# An antibody Fv against the probable leucocin-A immunity protein

The binder covers a mostly helical surface of the probable leucocin-A immunity protein from Leuconostoc gelidum, where exposed hydrophobic side chains lie beside a charged loop.

Target: MRKNNILLDDAKIYTNKLYLLLIDRKDDAGYGDICDVLFQVSKKLDSTKNVEALINRLVNYIRITASTNRIKFSKDEEAVIIELGVIGQKAGLNGQYMADFSDKSQFYSIFER

Starting Fv: VH: QVQLQESGPGLVKPSETLSLTCTVSGFTTDNYQDHWVRQAPGKGLEWLGVITPFKIPIYNTPFTSRLTISVDTSKNQFSLKLSSVTAADTAVYYCARADGQTIDHWGQGTLVTVSS VL: EIVLTQSPDFQSVTPKEKVTITCRASQSVGKKLHWYQQKPDQSPKLLIKHASELESGIPSRFSGSGSGTDFTLTINSLEAEDAATYYCQQSDVEQQTFGQGTKLEIK

Backbone model:
Amino acid sequence: MRKNNILLDDAKIYTNKLYLLLIDRKDDAGYGDICDVLFQVSKKLDSTKNVEALINRLVNYIRITASTNRIKFSKDEEAVIIELGVIGQKAGLNGQYMADFSDKSQFYSIFER
Amino acid sequence: QVQLQESGPGLVKPSETLSLTCTVSGFTTDNYQDHWVRQAPGKGLEWLGVITPFKIPIYNTPFTSRLTISVDTSKNQFSLKLSSVTAADTAVYYCARADGQTIDHWGQGTLVTVSS
Amino acid sequence: EIVLTQSPDFQSVTPKEKVTITCRASQSVGKKLHWYQQKPDQSPKLLIKHASELESGIPSRFSGSGSGTDFTLTINSLEAEDAATYYCQQSDVEQQTFGQGTKLEIK
């Protein structure tokens, strides 16, 4: 069984769904940052060696950014974030040692800085 | 400013595949979403689907078995394929681009007639 | 699927009149309801976004209001060029939908 392909496909589906749900709010505080990060993550999904760790960092960024900006996600948005969280939880302890989850720059390549 | 232009055959035989391409020109942001919308003669607008920069389409549910939306970023194009067409698929087909979920740029539309 | 029901389907109007068009959603869409104008033989054109935000370049006689399930497009002092079909569209869920349209004609 190709576990990475199944998780990769789910990661692509749920990041795409969340982007579509949030993009109308891209000019609102915090939402624009989340949308930008979703787009950067989508670019990296096919090349990352660890989908779970990337998604774990994404979900933590989303939650911290939402808290900081007092964003209340809709029921549908929250459901998608939860599904991403399930993927990210499979990163295990290695994902828990990651750097500052509030740092947006972790999602950009050196060519985009 | 963004410009969209539909291209493809205007006549398609029943049971065959309707195939259209939309060419996008002008400056665009990375946060666009590309739509296909159709309008049967004398009828209202019908949303067919959307594709985001993630290259993953979302289809209107009745069309999921027949519809394929895809992109070719190297040509600044996105495409529509609708298989197994009938006369009910005769319509003006619009390609369109949204900034967010609001569709602010529309192609001129192209009539596709399904007839033997 | 979220069904959008417009009212009326058709209206014949006199220039300078105030015109209202309604759109009712089968479930709440918050403010993710948008209005489009389609003149005969033309592509649709965005008028109002997010229920009440006037798109750049649209005359101020157009306005929108509403939230949740009930929305209104208003044309204050109708002009002859406003003869068109008007559509609402929701983007609250990934399965986007249009209303059936409201056709305005000038008497």
């Amino acid at each position: 069984m190709r576990k990475n392909n199944i998780l990769l496909d789910d990661a692509k589906i749920y990041t795409n769904k969340l982007y579509l749900l949030l993009i109308d709010r891209k000019d609102d505080a915090g939402y624009g940052d989340i949308c930008d990060v979703l787009f950067q993550v989508s670019k990296k999904l096919d090349s990352t060696k660890n989908v779970e760790a990337l998604i774990n960092r994404l979900v933590n960024y989303i939650r911290i950014t939402a808290s900081t900006n007092r964003i209340k996600f809709s029921k549908d948005e929250e459901a998608v974030i939860i599904e991403l969280g399930v993927i990210g939880q499979k990163a295990g302890l290695n994902g828990q040692y990651m750097a500052d989850f509030s740092d947006k720059s972790q999602f950009y390549s050196i060519f985009e800085r | 400013q963004v410009q969209l232009q539909e291209s493809g055959p205007g006549l398609v035989k029943p049971s065959e595949t309707l195939s259209l391409t939309c060419t996008v020109s002008g400056f665009t942001t990375d946060n666009y979403q590309d739509h296909w919308v159709r309008q049967a003669p004398g009828k209202g607008l019908e949303w067919l689907g959307v594709i985001t920069p993630f290259k993953i389409p979302i289809y209107n549910t009745p069309f999921t078995s027949r519809l394929t939306i895809s992109v070719d970023t190297s040509k600044n194009q996105f495409s529509l394929k609708l298989s197994s067409v009938t006369a009910a698929d005769t319509a003006v087909y619009y390609c369109a681009r949204a900034d967010g979920q609001t569709i602010d740029h529309w192609g001129q539309g192209t009539l596709v007639t399904v007839s033997s | 699927e979220i069904v959008l029901t417009q009212s009326p389907d058709f209206q014949s109007v006199t220039p300078k009149e105030k015109v209202t068009i309604t759109c009712r959603a089968s479930q709440s869409v918050g403010k993710k309801l948008h209005w489009y104008q389609q003149k005969p033989d033309q592509s649709p054109k965005l008028l109002i976004k997010h229920a009440s935000e006037l798109e750049s370049g649209i005359p101020s006689r157009f306005s929108g209001s509403g939230s949740g399930t009930d929305f209104t497009l208003t044309i204050n002092s109708l002009e002859a060029e406003d003869a068109a079909t008007y559509y609402c569209q929701q983007s609250d869920v990934e399965q986007q939908t249009f209303g059936q349209g409201t056709k305005l004609e000038i008497k």

Binder residues carry H: (heavy chain) or L: (light chain), target residues have no prefix, and numbering is sequential along each chain. Initially, CDR-H2 rests on the helical patch around N16, Y19 and F39, while CDR-H3 meets the loop at D24 and K26.

Every structure and outcome here is computed, with nothing measured at the bench. Each mutant is built on and compared with the template, the best design so far.

## Mutant 1: H:N31I/H:I56Y

In CDR-H1, H:N31 hydrogen-bonds to Y19 and touches I23. In CDR-H2, H:I56 lies against K12 and N16, its backbone bonding to N16. Compared with the template, this mutant shows a large loss of predicted affinity. No reliable binding arrangement emerges. A lost polar bond or crowding by tyrosine could be responsible.

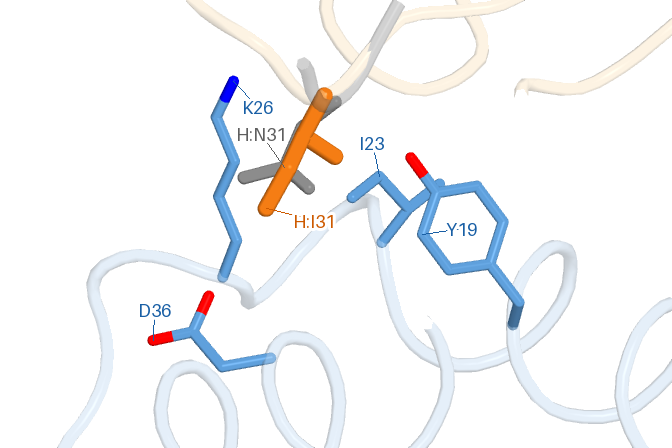
H:N31I near Y19, I23, K26 and D36, with the old side chain gray, the new one orange and target residues blue. These views use one predicted model apiece and draw its polar contacts as dashes; the description keeps to bonds found in a majority of the models.

## Mutant 2: H:Q33W/H:D99S

H:Q33 in CDR-H1 grazes Y19, L20 and I23, and H:D99 in CDR-H3 forms a salt bridge with K26. With these substitutions, binding is predicted to go down. The new contacts are uncertain, but serine lacks the charge for that bridge, and tryptophan may be too bulky.

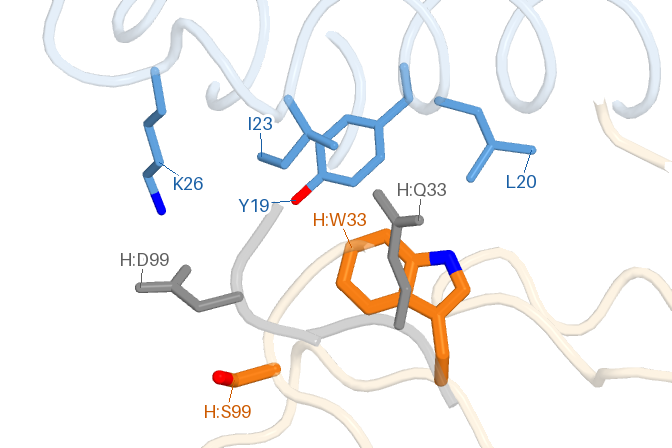
H:Q33W/H:D99S with Y19, L20, I23 and K26.

## Mutant 3: H:Q101R/L:E94Q

H:Q101 in CDR-H3 hydrogen-bonds to the L20 backbone and, through its own backbone, to D24. L:E94 in CDR-L3 rests against K17. In this binder, the pair sharply reduces predicted binding. The Fv has no dependable placement. Both changes make it more positive, which may be unwelcome near K17 and K26.

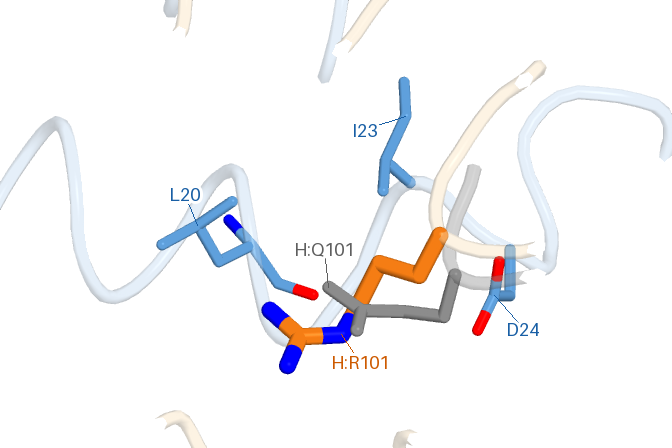
H:Q101R with L20, I23 and D24.

## Mutant 4: H:Q33W/H:G100N

H:Q33 skims the helix around L20, and H:G100 in CDR-H3 brushes I23, D24 and K26. In this variant, the modelled hold on the target is much weaker. Its geometry is unresolved. Both mutants containing H:Q33W lose ground, which casts suspicion on tryptophan without isolating it.

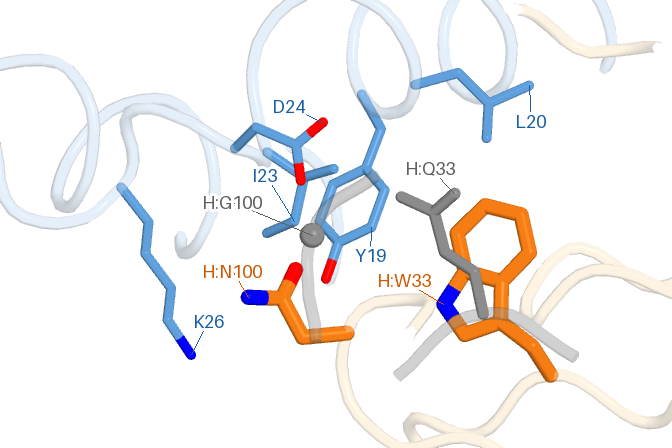
H:Q33W/H:G100N with Y19, L20, I23, D24 and K26.

## Mutant 5: H:F54L/H:G100E

H:F54 in CDR-H2 nestles among T15, N16, Y19, L38, F39 and S42, while H:G100 borders the target loop. I'd call this pair a heavy loser for predicted binding. Without a trustworthy structure, the reasons are conjecture: leucine offers less packing surface, and glutamate may be repelled by D24 and D27.

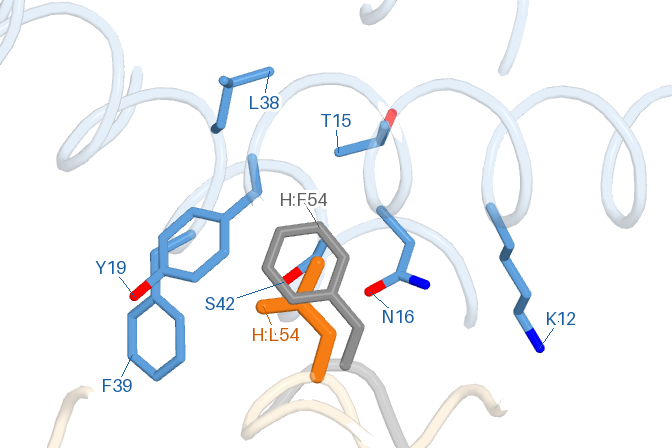
H:F54L with T15, N16, Y19, L38, F39 and S42.

## Mutant 6: H:Q101I/H:T102N

H:Q101 bonds to D24 and the L20 backbone, whereas its neighbour H:T102 has no lasting target contact. The short version: better binding is predicted. H:I101 only grazes D24, and H:N102 makes no persistent contact, so the contacts do not explain the gain. This mutant becomes the template.

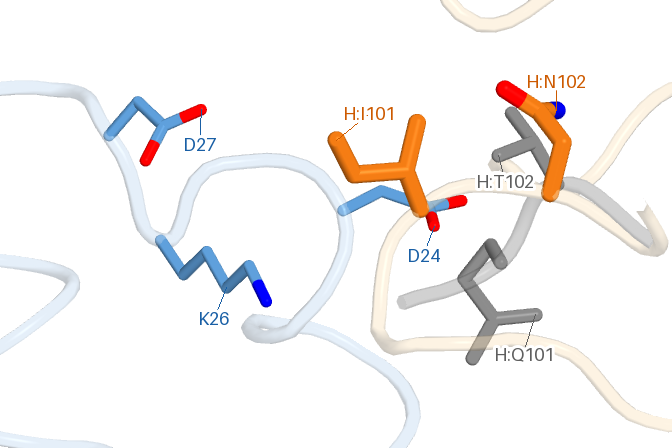
H:Q101I/H:T102N with D24, K26 and D27, the old binder overlaid on the new pose.

## Mutant 7: H:N31R/H:G100R

In the starting complex, H:N31 bonds to Y19 and touches I23, and H:G100 scarcely reaches the loop. Compared with the template, this mutant shows a slight gain in predicted affinity.

H:R31 forms a salt bridge with D36 and leans on F39. H:R100 bridges to D27, bonds to the D24 backbone and lies along D24 and K26. L:H50 gains contact with D24, while H:I56 loses its backbone bond to N16. The new charge pairs plausibly help, perhaps offset by repulsion between H:R100 and K26. Both arginines join the template.

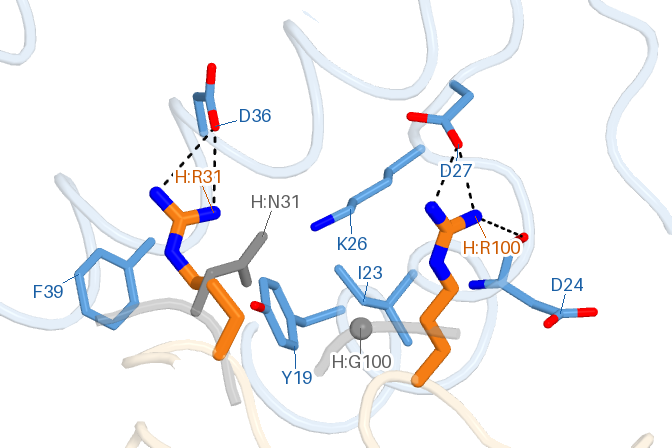
H:N31R/H:G100R with Y19, D24, K26, D27, D36 and F39.

## Mutant 8: H:F54Q/H:I101M

H:F54 spans the helical patch, and H:I101 now sits against D24. With these substitutions, binding is expected to stay about flat. H:Q54 keeps F39 and S42, adding a hydrogen bond to S42. H:M101 touches L20, L:V93 gains L20 and L21, and H:R100 loses its D27 bridge. Gains and losses may cancel, and the template stays.

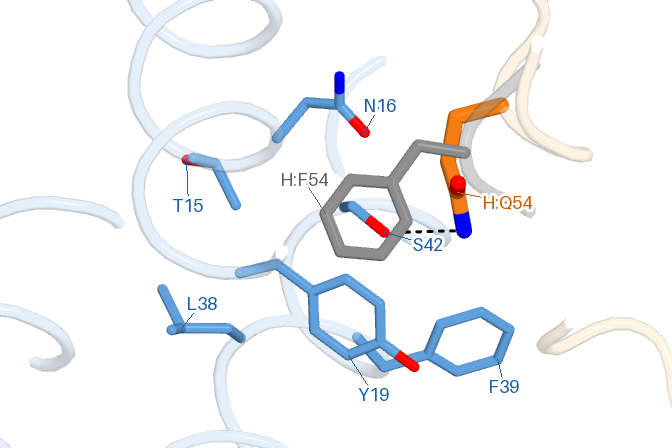
H:F54Q with T15, N16, Y19, L38, F39 and S42.

## Mutant 9: H:Q33L/H:F54H

In this template H:Q33 rests on L20, and H:F54 sits between the helices bearing Y19 and F39. Here the pair reduces predicted binding. H:L33 retains L20, but H:H54 touches only F39 and K43, and H:T52 loses its hydrogen bond and packing with N16. A loosened grip on the N16 helix may explain the drop.

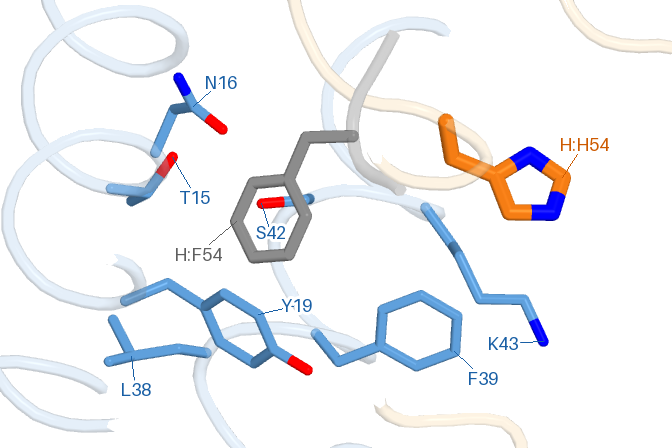
H:F54H with N16, Y19, F39, S42 and K43.

## Mutant 10: H:F54L/H:R100K

H:F54 fills the helical patch, while H:R100 engages D24, K26 and D27. In this variant, the computed hold on the target is essentially unchanged. H:L54 keeps all the ring's partners except L38, and H:K100 preserves the D27 bridge. Conserving hydrophobicity and positive charge seems sufficient. Neither substitution is carried forward.

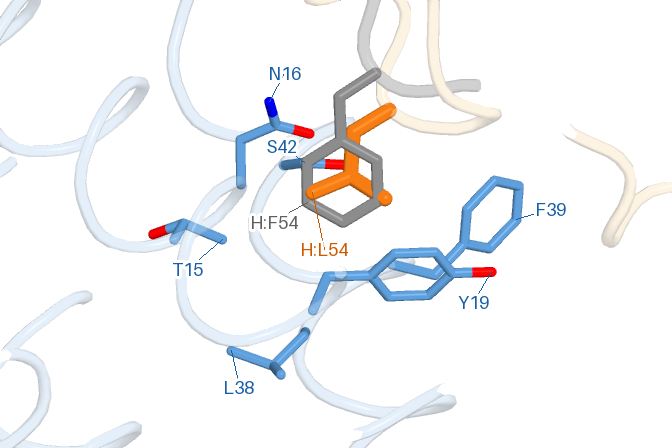
H:F54L with T15, N16, Y19, L38, F39 and S42.

## Mutant 11: H:F54L/H:R100E

H:F54, beside Y19 and F39, again becomes leucine, and H:R100, the partner of D27, reverses charge. I'd call this a loser for predicted binding, by a wide margin. No credible complex results. The only difference from mutant 10 is glutamate in place of lysine, which implicates H:E100, probably through repulsion from D24 and D27.

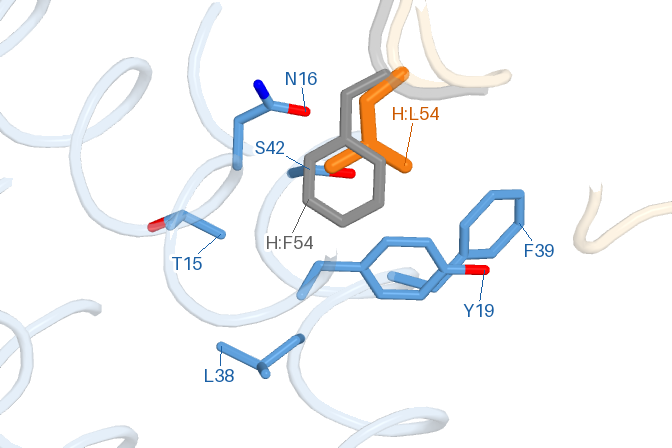
H:F54L amid T15, N16, Y19, L38, F39 and S42.

## Mutant 12: H:F54N/L:E94Q

H:F54 covers the patch around Y19 and F39, and L:E94 forms a salt bridge with K17 in this template. The short version: much worse binding is expected. The Fv's position is too doubtful to read contacts from. Asparagine may be too short and polar for the patch, and glutamine gives up the charge pairing with K17.

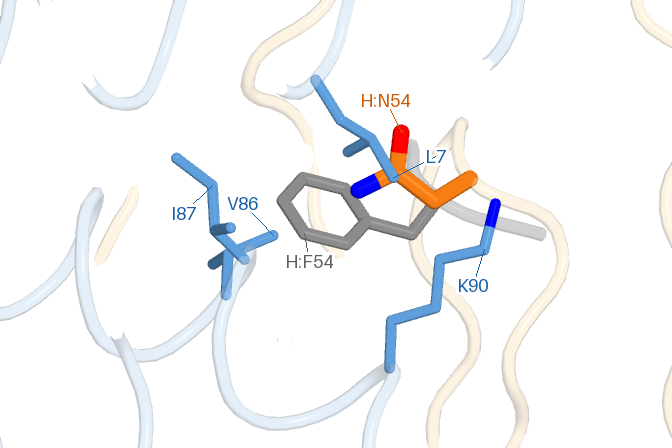
H:F54N with L7, V86, I87 and K90, the old binder overlaid on the new pose.

## Mutant 13: H:R31A/L:K32H

H:R31 pairs with D36 and touches F39, while L:K32 in CDR-L1 bonds to the L21 backbone. Relative to the template, this mutant shows a loss of predicted affinity. H:A31 merely brushes Y19 and K26, and L:H32 bonds to D24 and touches R25. These contacts apparently fail to replace the old ones, though either substitution could be at fault.

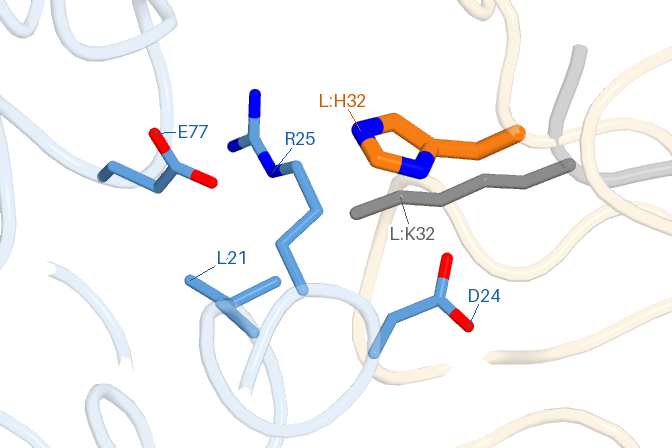
L:K32H with L21, D24, R25 and E77.

## Mutant 14: H:F54L/H:I56D

Within CDR-H2, H:F54 occupies the helical patch and H:I56 lies against K12 and N16. If both are replaced this way, modelled binding falls steeply. The docking is uncertain. Since H:F54L is tolerated in mutant 10, aspartate is the likelier cause, perhaps because this spot needs nonpolar packing more than a charge partner for K12.

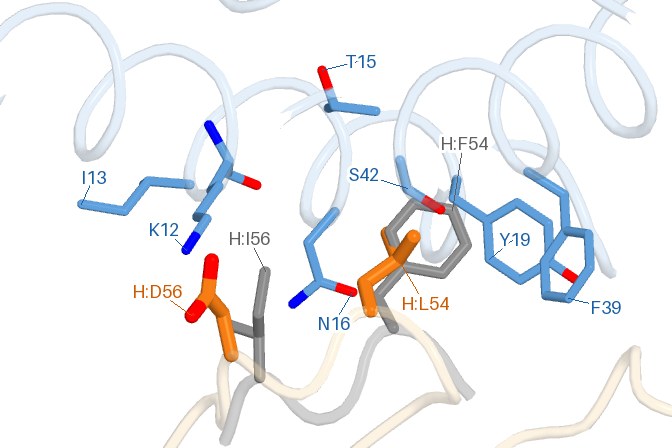
H:F54L/H:I56D with K12, I13, N16, Y19 and F39.

## Mutant 15: H:T52H/H:R100Y

H:T52 in CDR-H2 hydrogen-bonds to N16 and touches L20, and H:R100 bridges to D27. In this binder, the pair greatly reduces predicted binding. New contacts cannot be assigned reliably. Histidine may crowd a site that suits the smaller threonine, and tyrosine cannot supply a salt bridge.

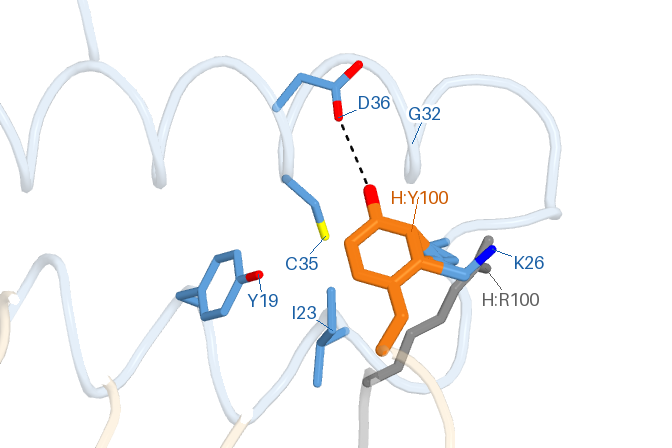
H:R100Y with Y19, I23, K26 and D36, the old binder overlaid on the new pose.

## Mutant 16: H:R31N/H:F54I

H:R31, paired with D36, reverts to asparagine, and H:F54 on the helical patch becomes isoleucine. In this variant, the predicted hold is far weaker. No convincing arrangement appears. The starting Fv docks with H:N31, so isoleucine's branching near the backbone may fit poorly, although losing the D36 bridge could also matter.

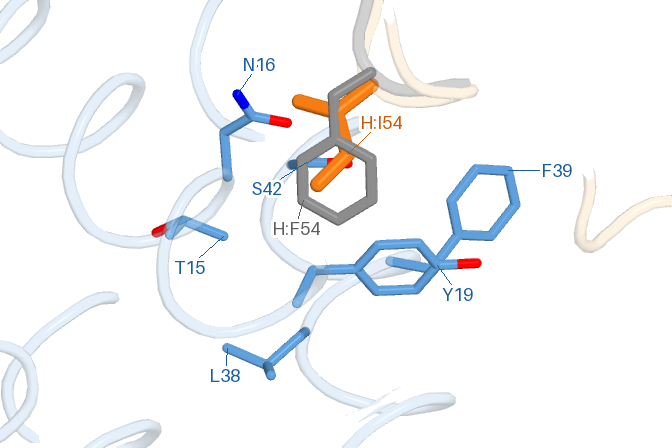
H:F54I with T15, N16, Y19, L38, F39 and S42.

## Mutant 17: H:Q33H/L:V93S

H:Q33 contacts L20, and L:V93 in CDR-L3 lightly touches L21 and D76. I'd call this pair neutral for predicted binding. H:H33 rests on I23, and L:S93 remains peripheral. H:I56 regains its backbone bond to N16 while L:H50 loses a bond to D24, possibly an even trade. The template stays.

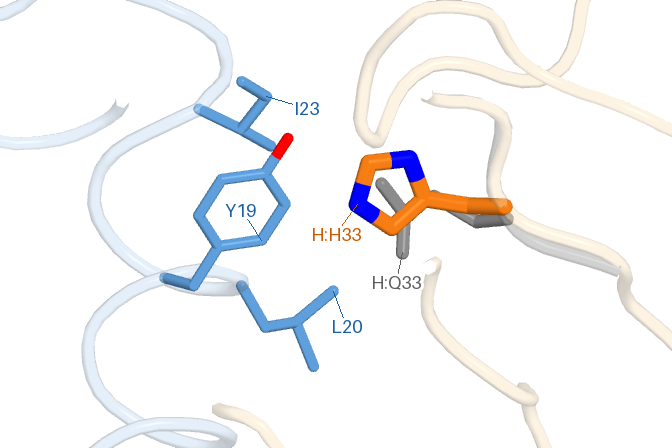
H:Q33H with Y19, L20 and I23.

## Mutant 18: H:I56S/H:R100E

H:I56 leans on K12 and N16, and H:R100 reaches across D24, K26 and D27. The short version: far worse binding is predicted. The interface is undefined, but the result fits the other mutants with H:E100. Serine's smaller packing surface may add to the cost.

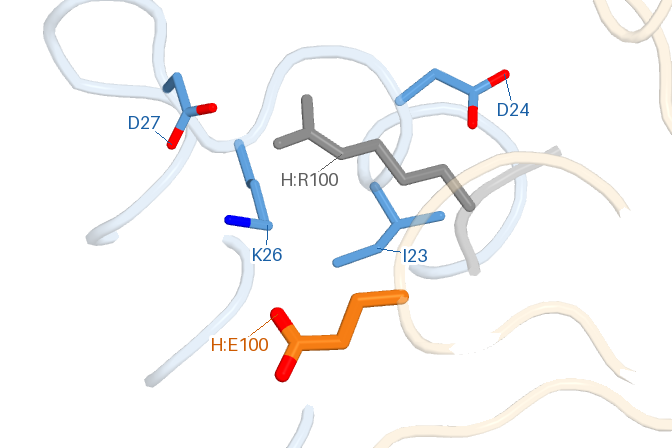
H:R100E with I23, D24, K26 and D27.

## Mutant 19: H:Q33H/H:I101T

H:Q33 sits on L20, and H:I101 presents a nonpolar side chain to D24. Compared with the template, this mutant shows a large gain in predicted affinity.

H:T101 hydrogen-bonds to D24 through both side chain and backbone. H:H33 only skims Y19, L20 and I23, and H:R31 adds packing against D36. Since H:Q33H is part of a neutral pair in mutant 17, threonine's hydroxyl meeting the carboxylate is the likelier explanation, though it is not tested alone. Both substitutions are kept.

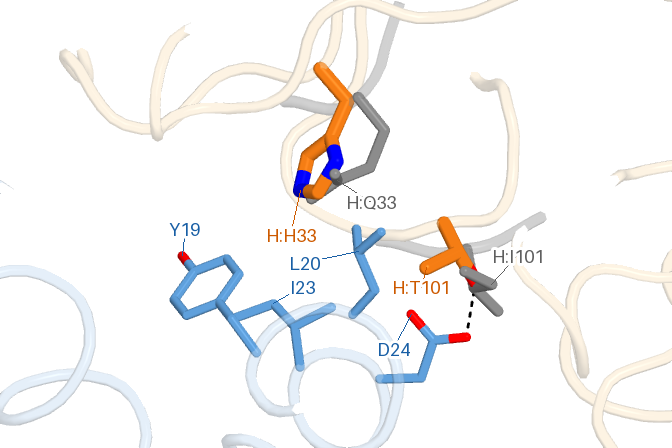
H:Q33H/H:I101T with Y19, L20, I23 and D24.

## The resulting design

The best design is mutant 19, which carries H:N31R/H:Q33H/H:G100R/H:Q101T/H:T102N relative to the start. Its interface is modelled with confidence, and its predicted binding is far better than that of the starting Fv.

Final Fv: VH: QVQLQESGPGLVKPSETLSLTCTVSGFTTDRYHDHWVRQAPGKGLEWLGVITPFKIPIYNTPFTSRLTISVDTSKNQFSLKLSSVTAADTAVYYCARADRTNIDHWGQGTLVTVSS VL: EIVLTQSPDFQSVTPKEKVTITCRASQSVGKKLHWYQQKPDQSPKLLIKHASELESGIPSRFSGSGSGTDFTLTINSLEAEDAATYYCQQSDVEQQTFGQGTKLEIK

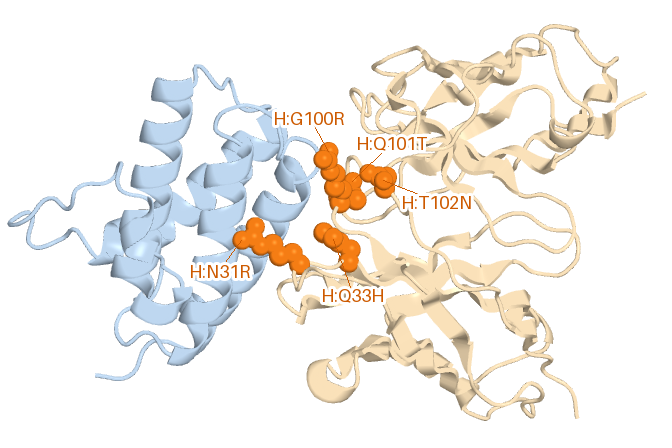
The whole final complex, with the target pale blue, the binder pale orange and side chains that differ from the start as orange spheres.

## What this target wants from a binder

On the helical patch, the predictions favor a CDR-H2 with a small hydrogen-bonding H:T52 at N16, a broad hydrophobic H:F54 against Y19 and F39, and a nonpolar H:I56 beside K12. Leucine or glutamine can replace H:F54 in particular pairings, so the ring is not indispensable.

At the acidic sites, they favor positive charges and hydrogen-bond donors: H:R31 for D36, H:R100 or H:K100 for D27, and the short, polar H:T101 for D24. H:D99 supplies a negative partner for K26, while L:K32 and L:H50 bond to the L21 backbone and D24, respectively.

The clearest thing to avoid is H:E100. H:Q33W, L:E94Q, replacements of H:I56, and histidine, asparagine or isoleucine in place of H:F54 also appear only in mutants with weaker predicted binding, though always alongside another substitution that may share the blame.